User: The target is a death domain-containing protein from Haloarculaceae.

Target sequence: MDPLTPFDDDLIEQAAAEAGLDAVTLRERLVDHHDHAATTPGIDELVMEWRRFLPYEPLVERTADAYLLAVESSIWTEFGQQLSLSDTELRAIKSVHDAQARRVVDGSNFDGYDAMVLRR

Starting nanobody, numbered sequentially along the chain: QVQLQESGGGLVQPGGSLRLSCAASGLTDGIFVMSWYRQAPGKERELVATTLSIGGPTQYADSVKGRFTISRDNAKNTVSLQMNSLKPEDTAVYYCNLELRSGGDEEDYWGQGTQVTVSS

Backbone model:
Amino acid sequence: MDPLTPFDDDLIEQAAAEAGLDAVTLRERLVDHHDHAATTPGIDELVMEWRRFLPYEPLVERTADAYLLAVESSIWTEFGQQLSLSDTELRAIKSVHDAQARRVVDGSNFDGYDAMVLRR
Amino acid sequence: QVQLQESGGGLVQPGGSLRLSCAASGLTDGIFVMSWYRQAPGKERELVATTLSIGGPTQYADSVKGRFTISRDNAKNTVSLQMNSLKPEDTAVYYCNLELRSGGDEEDYWGQGTQVTVSS
């Protein structure tokens, strides 16, 4: 299954253009984030453990293809550090996740949090 | 068998900083929570900071937010607590805790503690 299935191509192209990144590069970084999240233990287990650990409900919506999550910015920072992303790359990835999530649910679900979209 | 060893405690003036480290040995693959607790004389042991082994979520006691930072080095199986702007009320024995979350069984491990004293 393509890890980018939850993302609309136009949102990826737009974020790449806005960031001054090649779209192929941004797609690769999006896959890197997904693969890191899926490596240990796996996406379902990660979502379950975040729901158990966090003092709030991170799961905003579950679709056929994706989990839509509300996460603190420090969670994104941790992924950025683990993947050795530049600030530009991290911002671009986050903008794709945010834009895609907002196509599915009202953005008020993410007040105070960042959106993250993980393939199911 | 999982064993935890704390280090980095000592005597420091108010406003100073210390960095505590906790090295885990005997740890196998899995999901775990690593935490720092502290206990002052005549008081109950209290949670200071905690982090989940996947995705990097963290939580802090209100009394230390903005001053203390928990971090992990998964390659070395080490968790650290950076303590800044120390106050006399931070004086305590600090304990490292590791809770394994595997197979429906939860196992709990403690270090022997390291003394932190904040005094002029």

Expert: All structures and binding effects here, however plausible, are computed rather than measured.

User: The first round replaces L with V at position 52, in the binder's CDR2. The leucine rests against the target's E49 and F53. What happens?

Expert: Predicted affinity decreases sharply. The model finds no reliable way to dock the variant. Valine is shorter and branches near the backbone, so it may not reproduce leucine's fit against the aromatic ring.

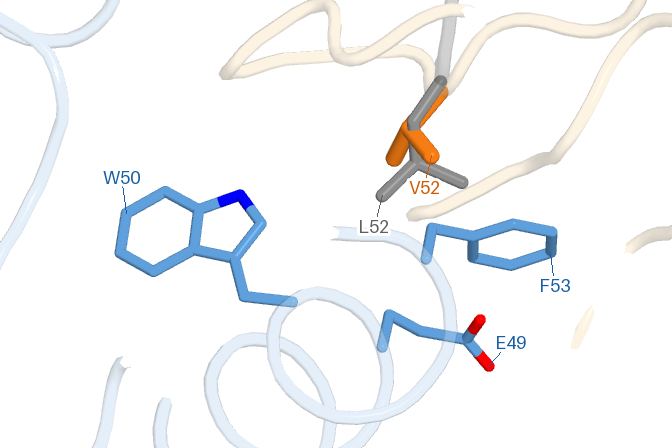
L to V at position 52 near target E49, W50 and F53, with the old side chain gray, the new one orange and target residues blue. Only one of the repeated predictions is pictured each time, with dashes for its possible hydrogen bonds; only those that persist from model to model count as bonds in the text.

User: What about I to L at position 54? This CDR2 isoleucine touches target P41 and L46, and its backbone hydrogen-bonds to W50.

Expert: That is predicted to be very damaging, and no dependable complex emerges. The two residues are equal in size and similarly hydrophobic, so the branching pattern probably matters.

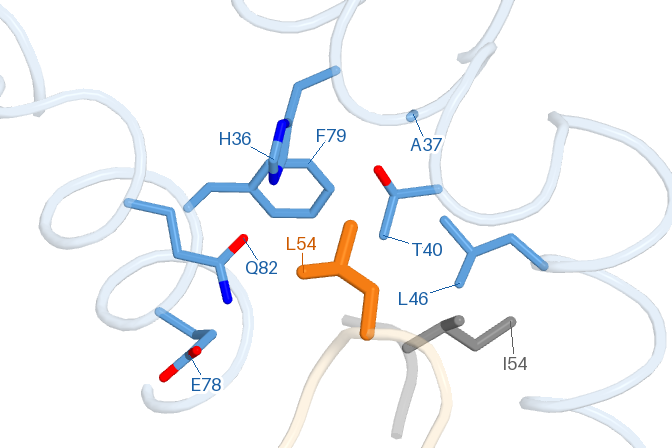
I to L at position 54, near target H36, L46 and F79.

User: Next is S to N at position 53, a CDR2 serine with no lasting target contact.

Expert: Predicted affinity increases greatly, and this becomes the template. The asparagine makes no lasting contact either, but neighboring I54 now leans against target W50. The benefit may be indirect, through the shape of the loop.

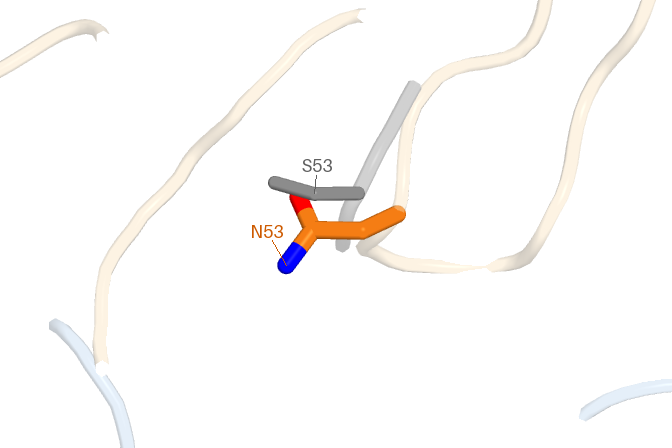
S to N at position 53, with no target residue close enough to show.

User: And P to Y at position 57? The CDR2 proline nestles against target F53, L54 and I75.

Expert: This is predicted to weaken binding greatly, leaving the variant without a credible docked position. Proline's compact ring probably both fits this hydrophobic patch and restrains the loop.

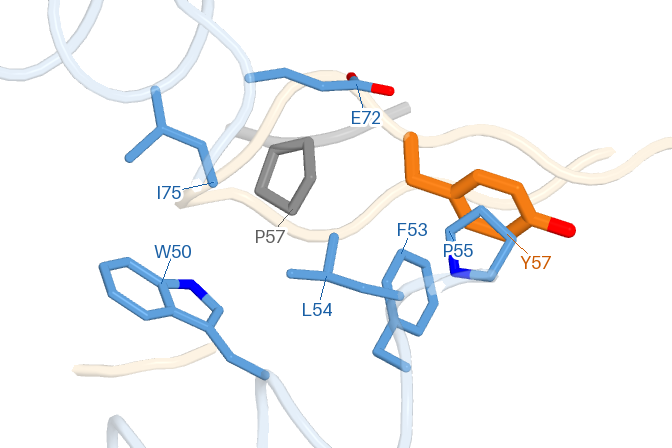
P to Y at position 57, near target F53, L54 and I75.

User: Now two CDR2 replacements together: L to G at position 52 and G to S at position 55. The leucine contacts target E49 and F53, while the glycine only grazes W50, S74, I75, E78 and F79.

Expert: Predicted affinity falls steeply, with no trustworthy binding arrangement. Removing the leucine side chain could leave a gap, and serine could crowd a tight spot, but their effects cannot be separated.

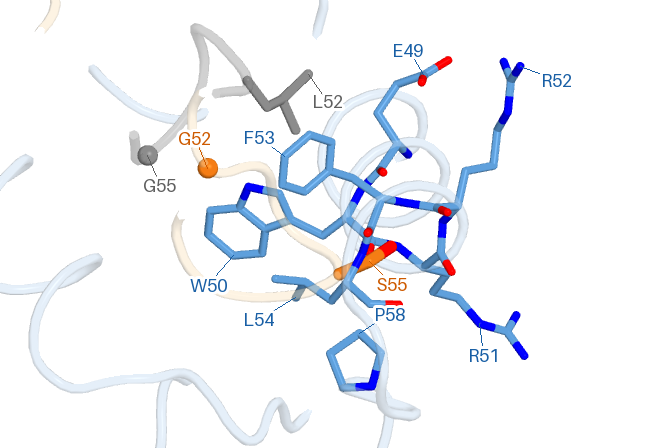
L to G at position 52 and G to S at position 55, overlaid on the template's pose near target E49, W50 and F53.

User: What if L to G at position 52 comes with I to F at position 54? The leucine meets target E49 and F53; the isoleucine meets L46 and W50, with a backbone hydrogen bond to the latter.

Expert: The pair is predicted to be severely damaging, and the model cannot place the binder with confidence. Both positions have already resisted milder replacements, so either could be responsible.

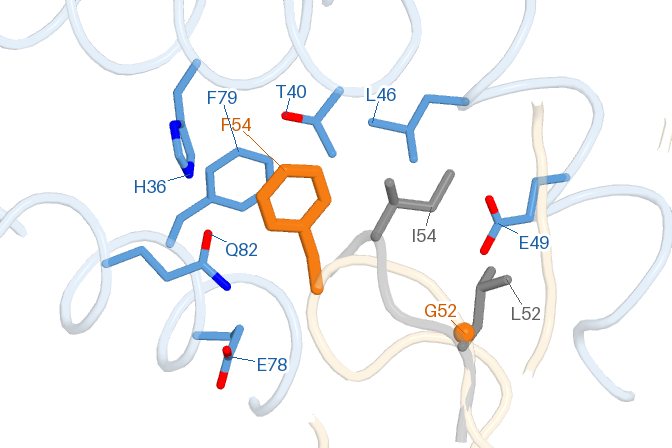
L to G at position 52 and I to F at position 54, near target L46, E49 and F79.

User: Consider I to F at position 31, in CDR1, with G to D at position 55. The isoleucine lies against target P41, E45 and E49, and the glycine skims the surface around W50 and E78.

Expert: Together they are predicted to weaken binding drastically. No convincing complex forms. Aspartate would bring a negative charge near target E78, and phenylalanine may be too bulky, though neither is tested alone.

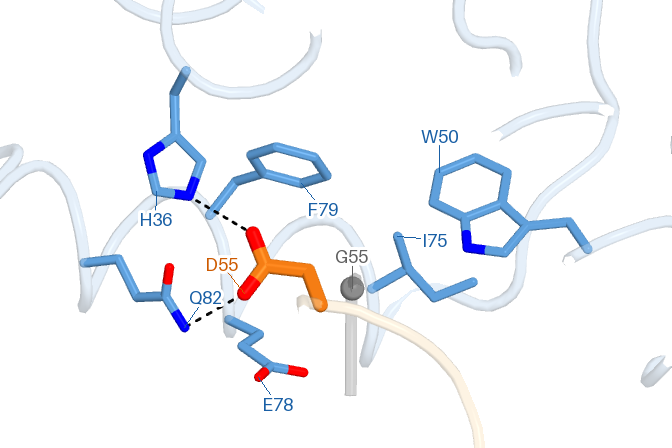
G to D at position 55, near target W50, I75, E78 and F79.

User: In CDR3, how does E to Y at position 106 fare? The glutamate forms a salt bridge with target R52.

Expert: It is predicted to be tolerated, with essentially no change, so the template stays. The tyrosine only brushes R52. The lost salt bridge apparently contributes little, as is common for charge pairs exposed to water.

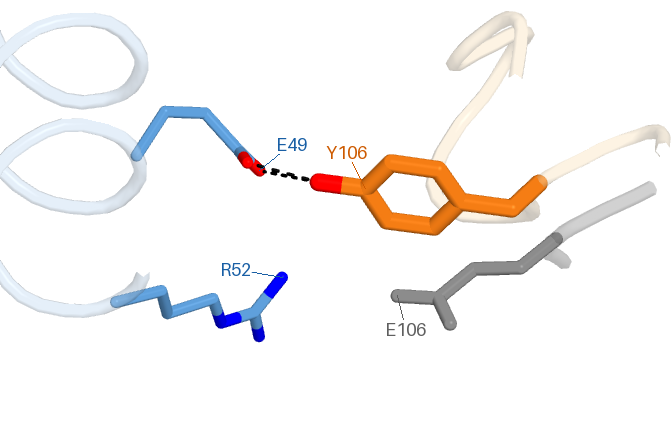
E to Y at position 106, near target E49 and R52.

User: Then V to A at position 33? This CDR1 valine sits against target F53.

Expert: A large decrease in affinity is predicted. Alanine keeps no consistent target contact, and binder R101 stops resting against target R52. A methyl group is probably too small to help enclose F53.

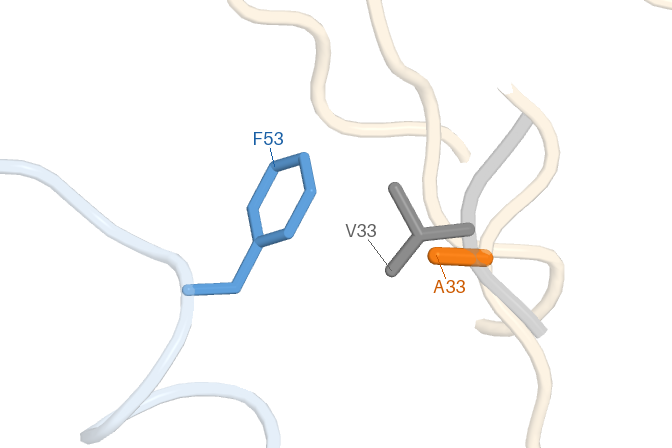
V to A at position 33, near target F53.

User: Next door is F to Y at position 32. The phenylalanine has no persistent contact with the target.

Expert: This is predicted to be advantageous, and it joins the template. The tyrosine also stays off the target, but its surroundings adjust: binder I31 reaches target L46, and binder L52 reaches W50. Meanwhile, binder V33 loosens from F53, binder I54 loses its packing against W50, and binder E106 approaches the like-charged E49. These mixed shifts do not clearly explain the gain.

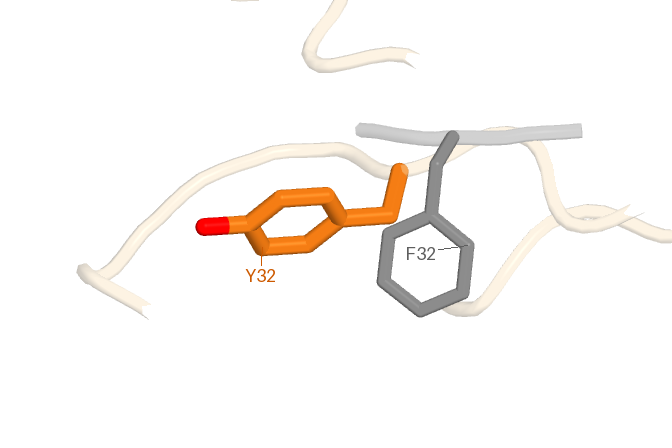
F to Y at position 32, with no target residue near enough to draw.

User: What about V to Y at position 33 plus D to T at position 105? The valine now only grazes target F53, and the CDR3 aspartate has no regular contact.

Expert: Predicted affinity increases, and both replacements enter the template. Y33 hydrogen-bonds to target E49 and lies against E49 and F53, while T105 remains unengaged. Binder L52 gives up its contacts with E49 and W50, and binder E106 no longer sits close to E49. An aromatic ring with a hydroxyl suits this partly hydrophobic, partly acidic surface, but the gain belongs to the pair, since neither replacement is tried alone.

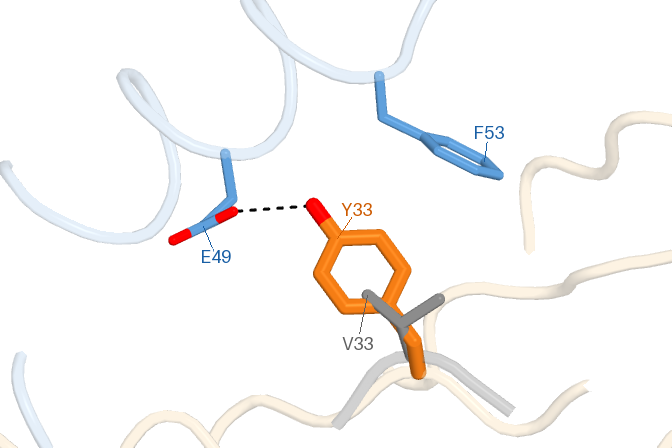
V to Y at position 33, near target E49 and F53.

User: On this template, what does P to Y at position 57 do? The proline currently touches target F53 and L54.

Expert: It is again predicted to be very damaging. This time the tyrosine settles against target F53, L54 and P55, and binder G56 gains a backbone hydrogen bond to E78. However, binder I31 loses a backbone hydrogen bond with target T40, and Y33 packs less against E49. Extra local contact seems to come at the expense of CDR1's fit.

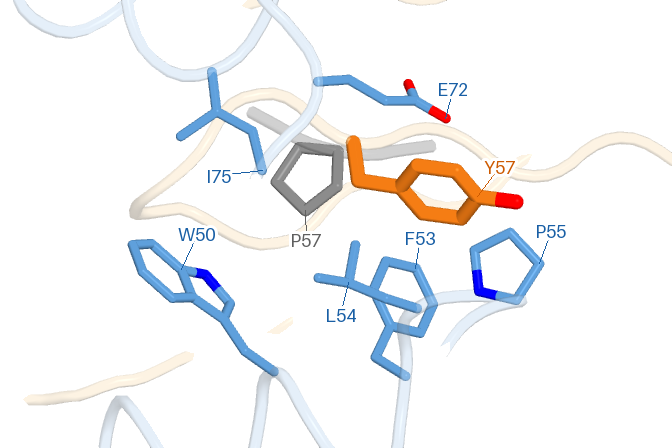
P to Y at position 57, near target F53, L54 and P55.

User: How about G to K at position 103? This CDR3 glycine makes only glancing contact with target P41.

Expert: Predicted affinity is about the same, and the replacement is not kept. Lysine likewise just skirts P41, so its long, charged side chain probably points into solvent.

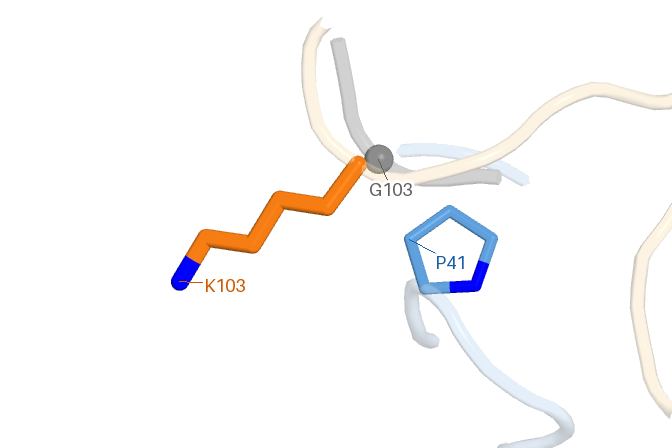
G to K at position 103, near target P41.

User: And L to N at position 52, where the leucine now rests against target F53?

Expert: That is predicted to weaken binding greatly. Asparagine hardly reaches F53, and the binder shifts. New backbone hydrogen bonds link binder N53 to target Q82 and binder G55 to S74, and binder I54 regains its packing against W50. But binder I31 loses its hold on T40 and E45, and binder T50 leaves F53. Taken with the valine result, this suggests the position needs both leucine's shape and its hydrophobicity.

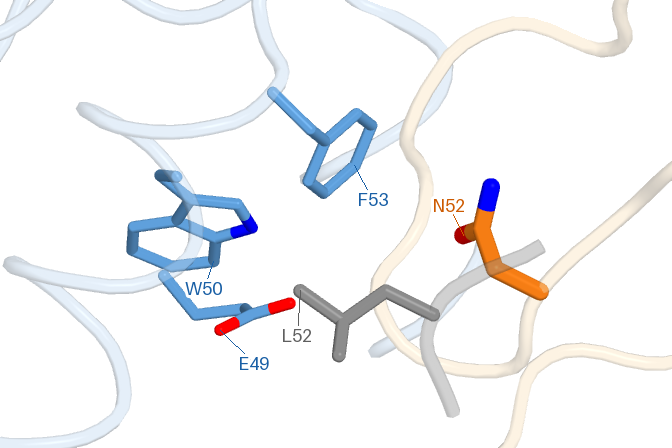
L to N at position 52, near target E49, W50 and F53.

User: Another CDR2 pair is T to F at position 51 with G to K at position 55. The threonine has no stable target contact, and the glycine lightly touches target W50, S74, I75, E78 and F79.

Expert: Predicted affinity drops heavily, and the docking becomes unreliable. Lysine might in principle pair with E78, but there may be no room for it. The phenylalanine could equally be distorting the loop.

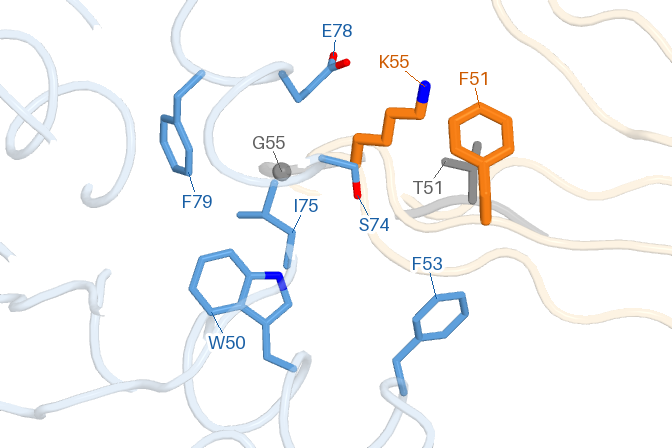
T to F at position 51 and G to K at position 55, near target W50, I75 and E78.

User: What follows from G to Q at position 30? This CDR1 glycine is at the fringe of target T39 and T40.

Expert: The predicted effect is neutral, so the template is unchanged. Glutamine settles against T40, and binder I31 and I54 both reach T39. These added contacts along the target's loop seem to be worth little.

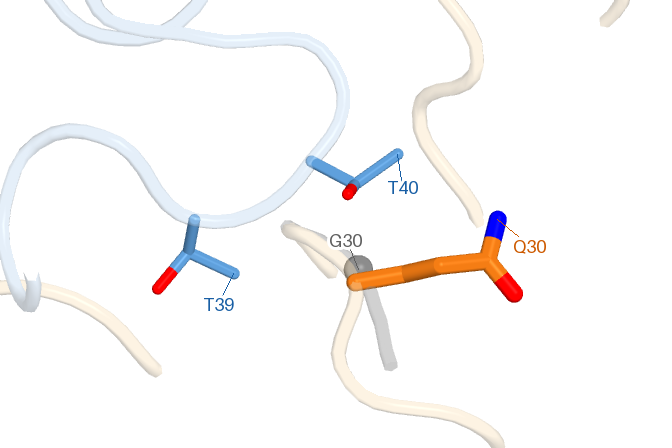
G to Q at position 30, near target T39 and T40.

User: Suppose the replacement is P to S at position 57, where proline contacts target F53 and L54.

Expert: Binding is predicted to weaken greatly. Serine keeps F53 but loses L54, and the backbone bond between binder I31 and target T40 disappears. New contacts from binder I54 to T39, G56 to E78 and R101 to R52 do not compensate. With both a large and a small replacement faring badly, proline's backbone restraint is a likely common factor.

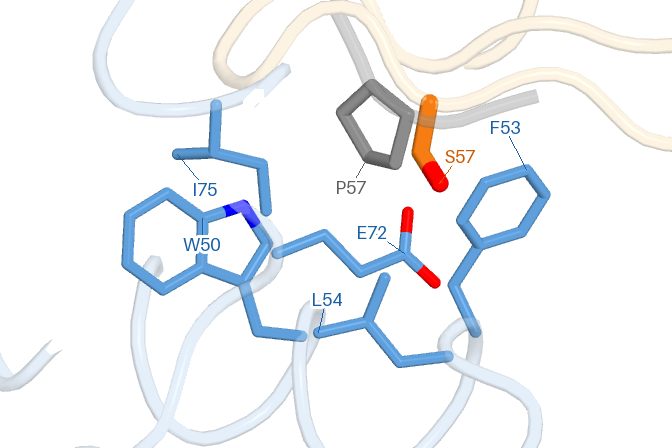
P to S at position 57, near target F53, L54 and I75.

User: How does I to L at position 54 do in the current template? The isoleucine touches target L46 and F79, and its backbone hydrogen-bonds to W50.

Expert: Predicted affinity again decreases sharply. Leucine keeps the hydrogen bond and the F79 contact, but trades L46 for H36. This suggests that isoleucine's branching directs it toward L46 in a way leucine cannot copy.

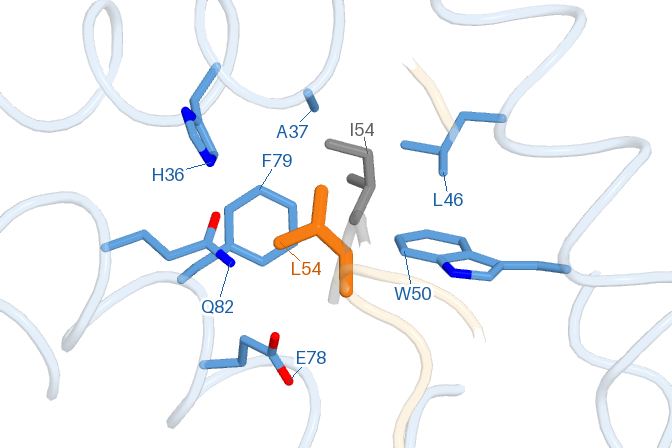
I to L at position 54, near target H36, L46, W50 and F79.

User: What about G to V at position 55 with T to I at position 58, both in CDR2? The glycine skims target W50, S74, I75, E78 and F79, and the threonine grazes F53.

Expert: The combination is predicted to be highly damaging, with no reliable placement on the target. Every variant that replaces G55 fares badly, which suggests tight space or a backbone turn that needs glycine. Each also carries another replacement, so this remains an inference.

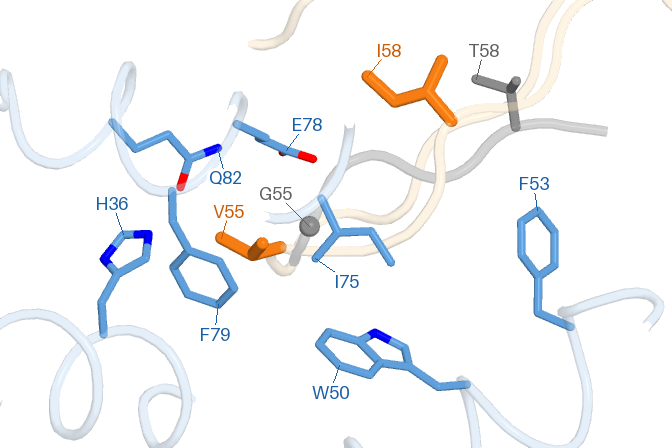
G to V at position 55 and T to I at position 58, near target W50, F53, I75 and F79.

User: Which design is best overall, and what does this target want from a binder?

Expert: The best is the template from round 11, with a confidently modelled interface and much higher predicted affinity than the start. It carries F to Y at position 32, V to Y at position 33, S to N at position 53 and D to T at position 105.

Its sequence is: QVQLQESGGGLVQPGGSLRLSCAASGLTDGIYYMSWYRQAPGKERELVATTLNIGGPTQYADSVKGRFTISRDNAKNTVSLQMNSLKPEDTAVYYCNLELRSGGTEEDYWGQGTQVTVSS

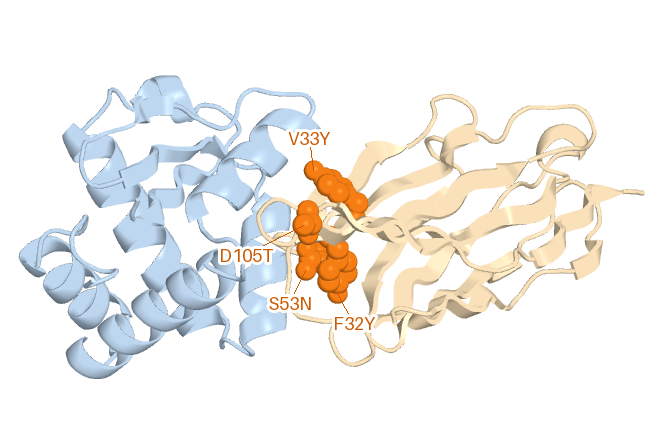
The final complex, with the target pale blue, the binder pale orange and the side chains that differ from the start as orange spheres.

The predictions favor a close fit around the target's helical F53, supplied by binder Y33, T50, L52, P57 and Q59, with Q59 also hydrogen-bonding to its backbone. Binder I54 meets target L46 and F79 and bonds to W50, while binder I31 covers P41, E45 and L46 and pairs with the backbone of T40. Target E49 takes a hydrogen bond from Y33 and a salt bridge from R101, and framework N74 bonds to target Q82.

They favor keeping leucine at binder position 52, isoleucine at 54, proline at 57 and, less certainly, glycine at 55. Asparagine at 53 and tyrosine at 32 appear to help indirectly, and tyrosine at 33 is favored alongside threonine at 105. Positions 30, 103 and 106 accept the replacements tried without a predicted gain. The predictions argue against shrinking residue 33, reshaping the hydrophobic CDR2 side chains even conservatively, or adding contacts at the cost of CDR1's fit.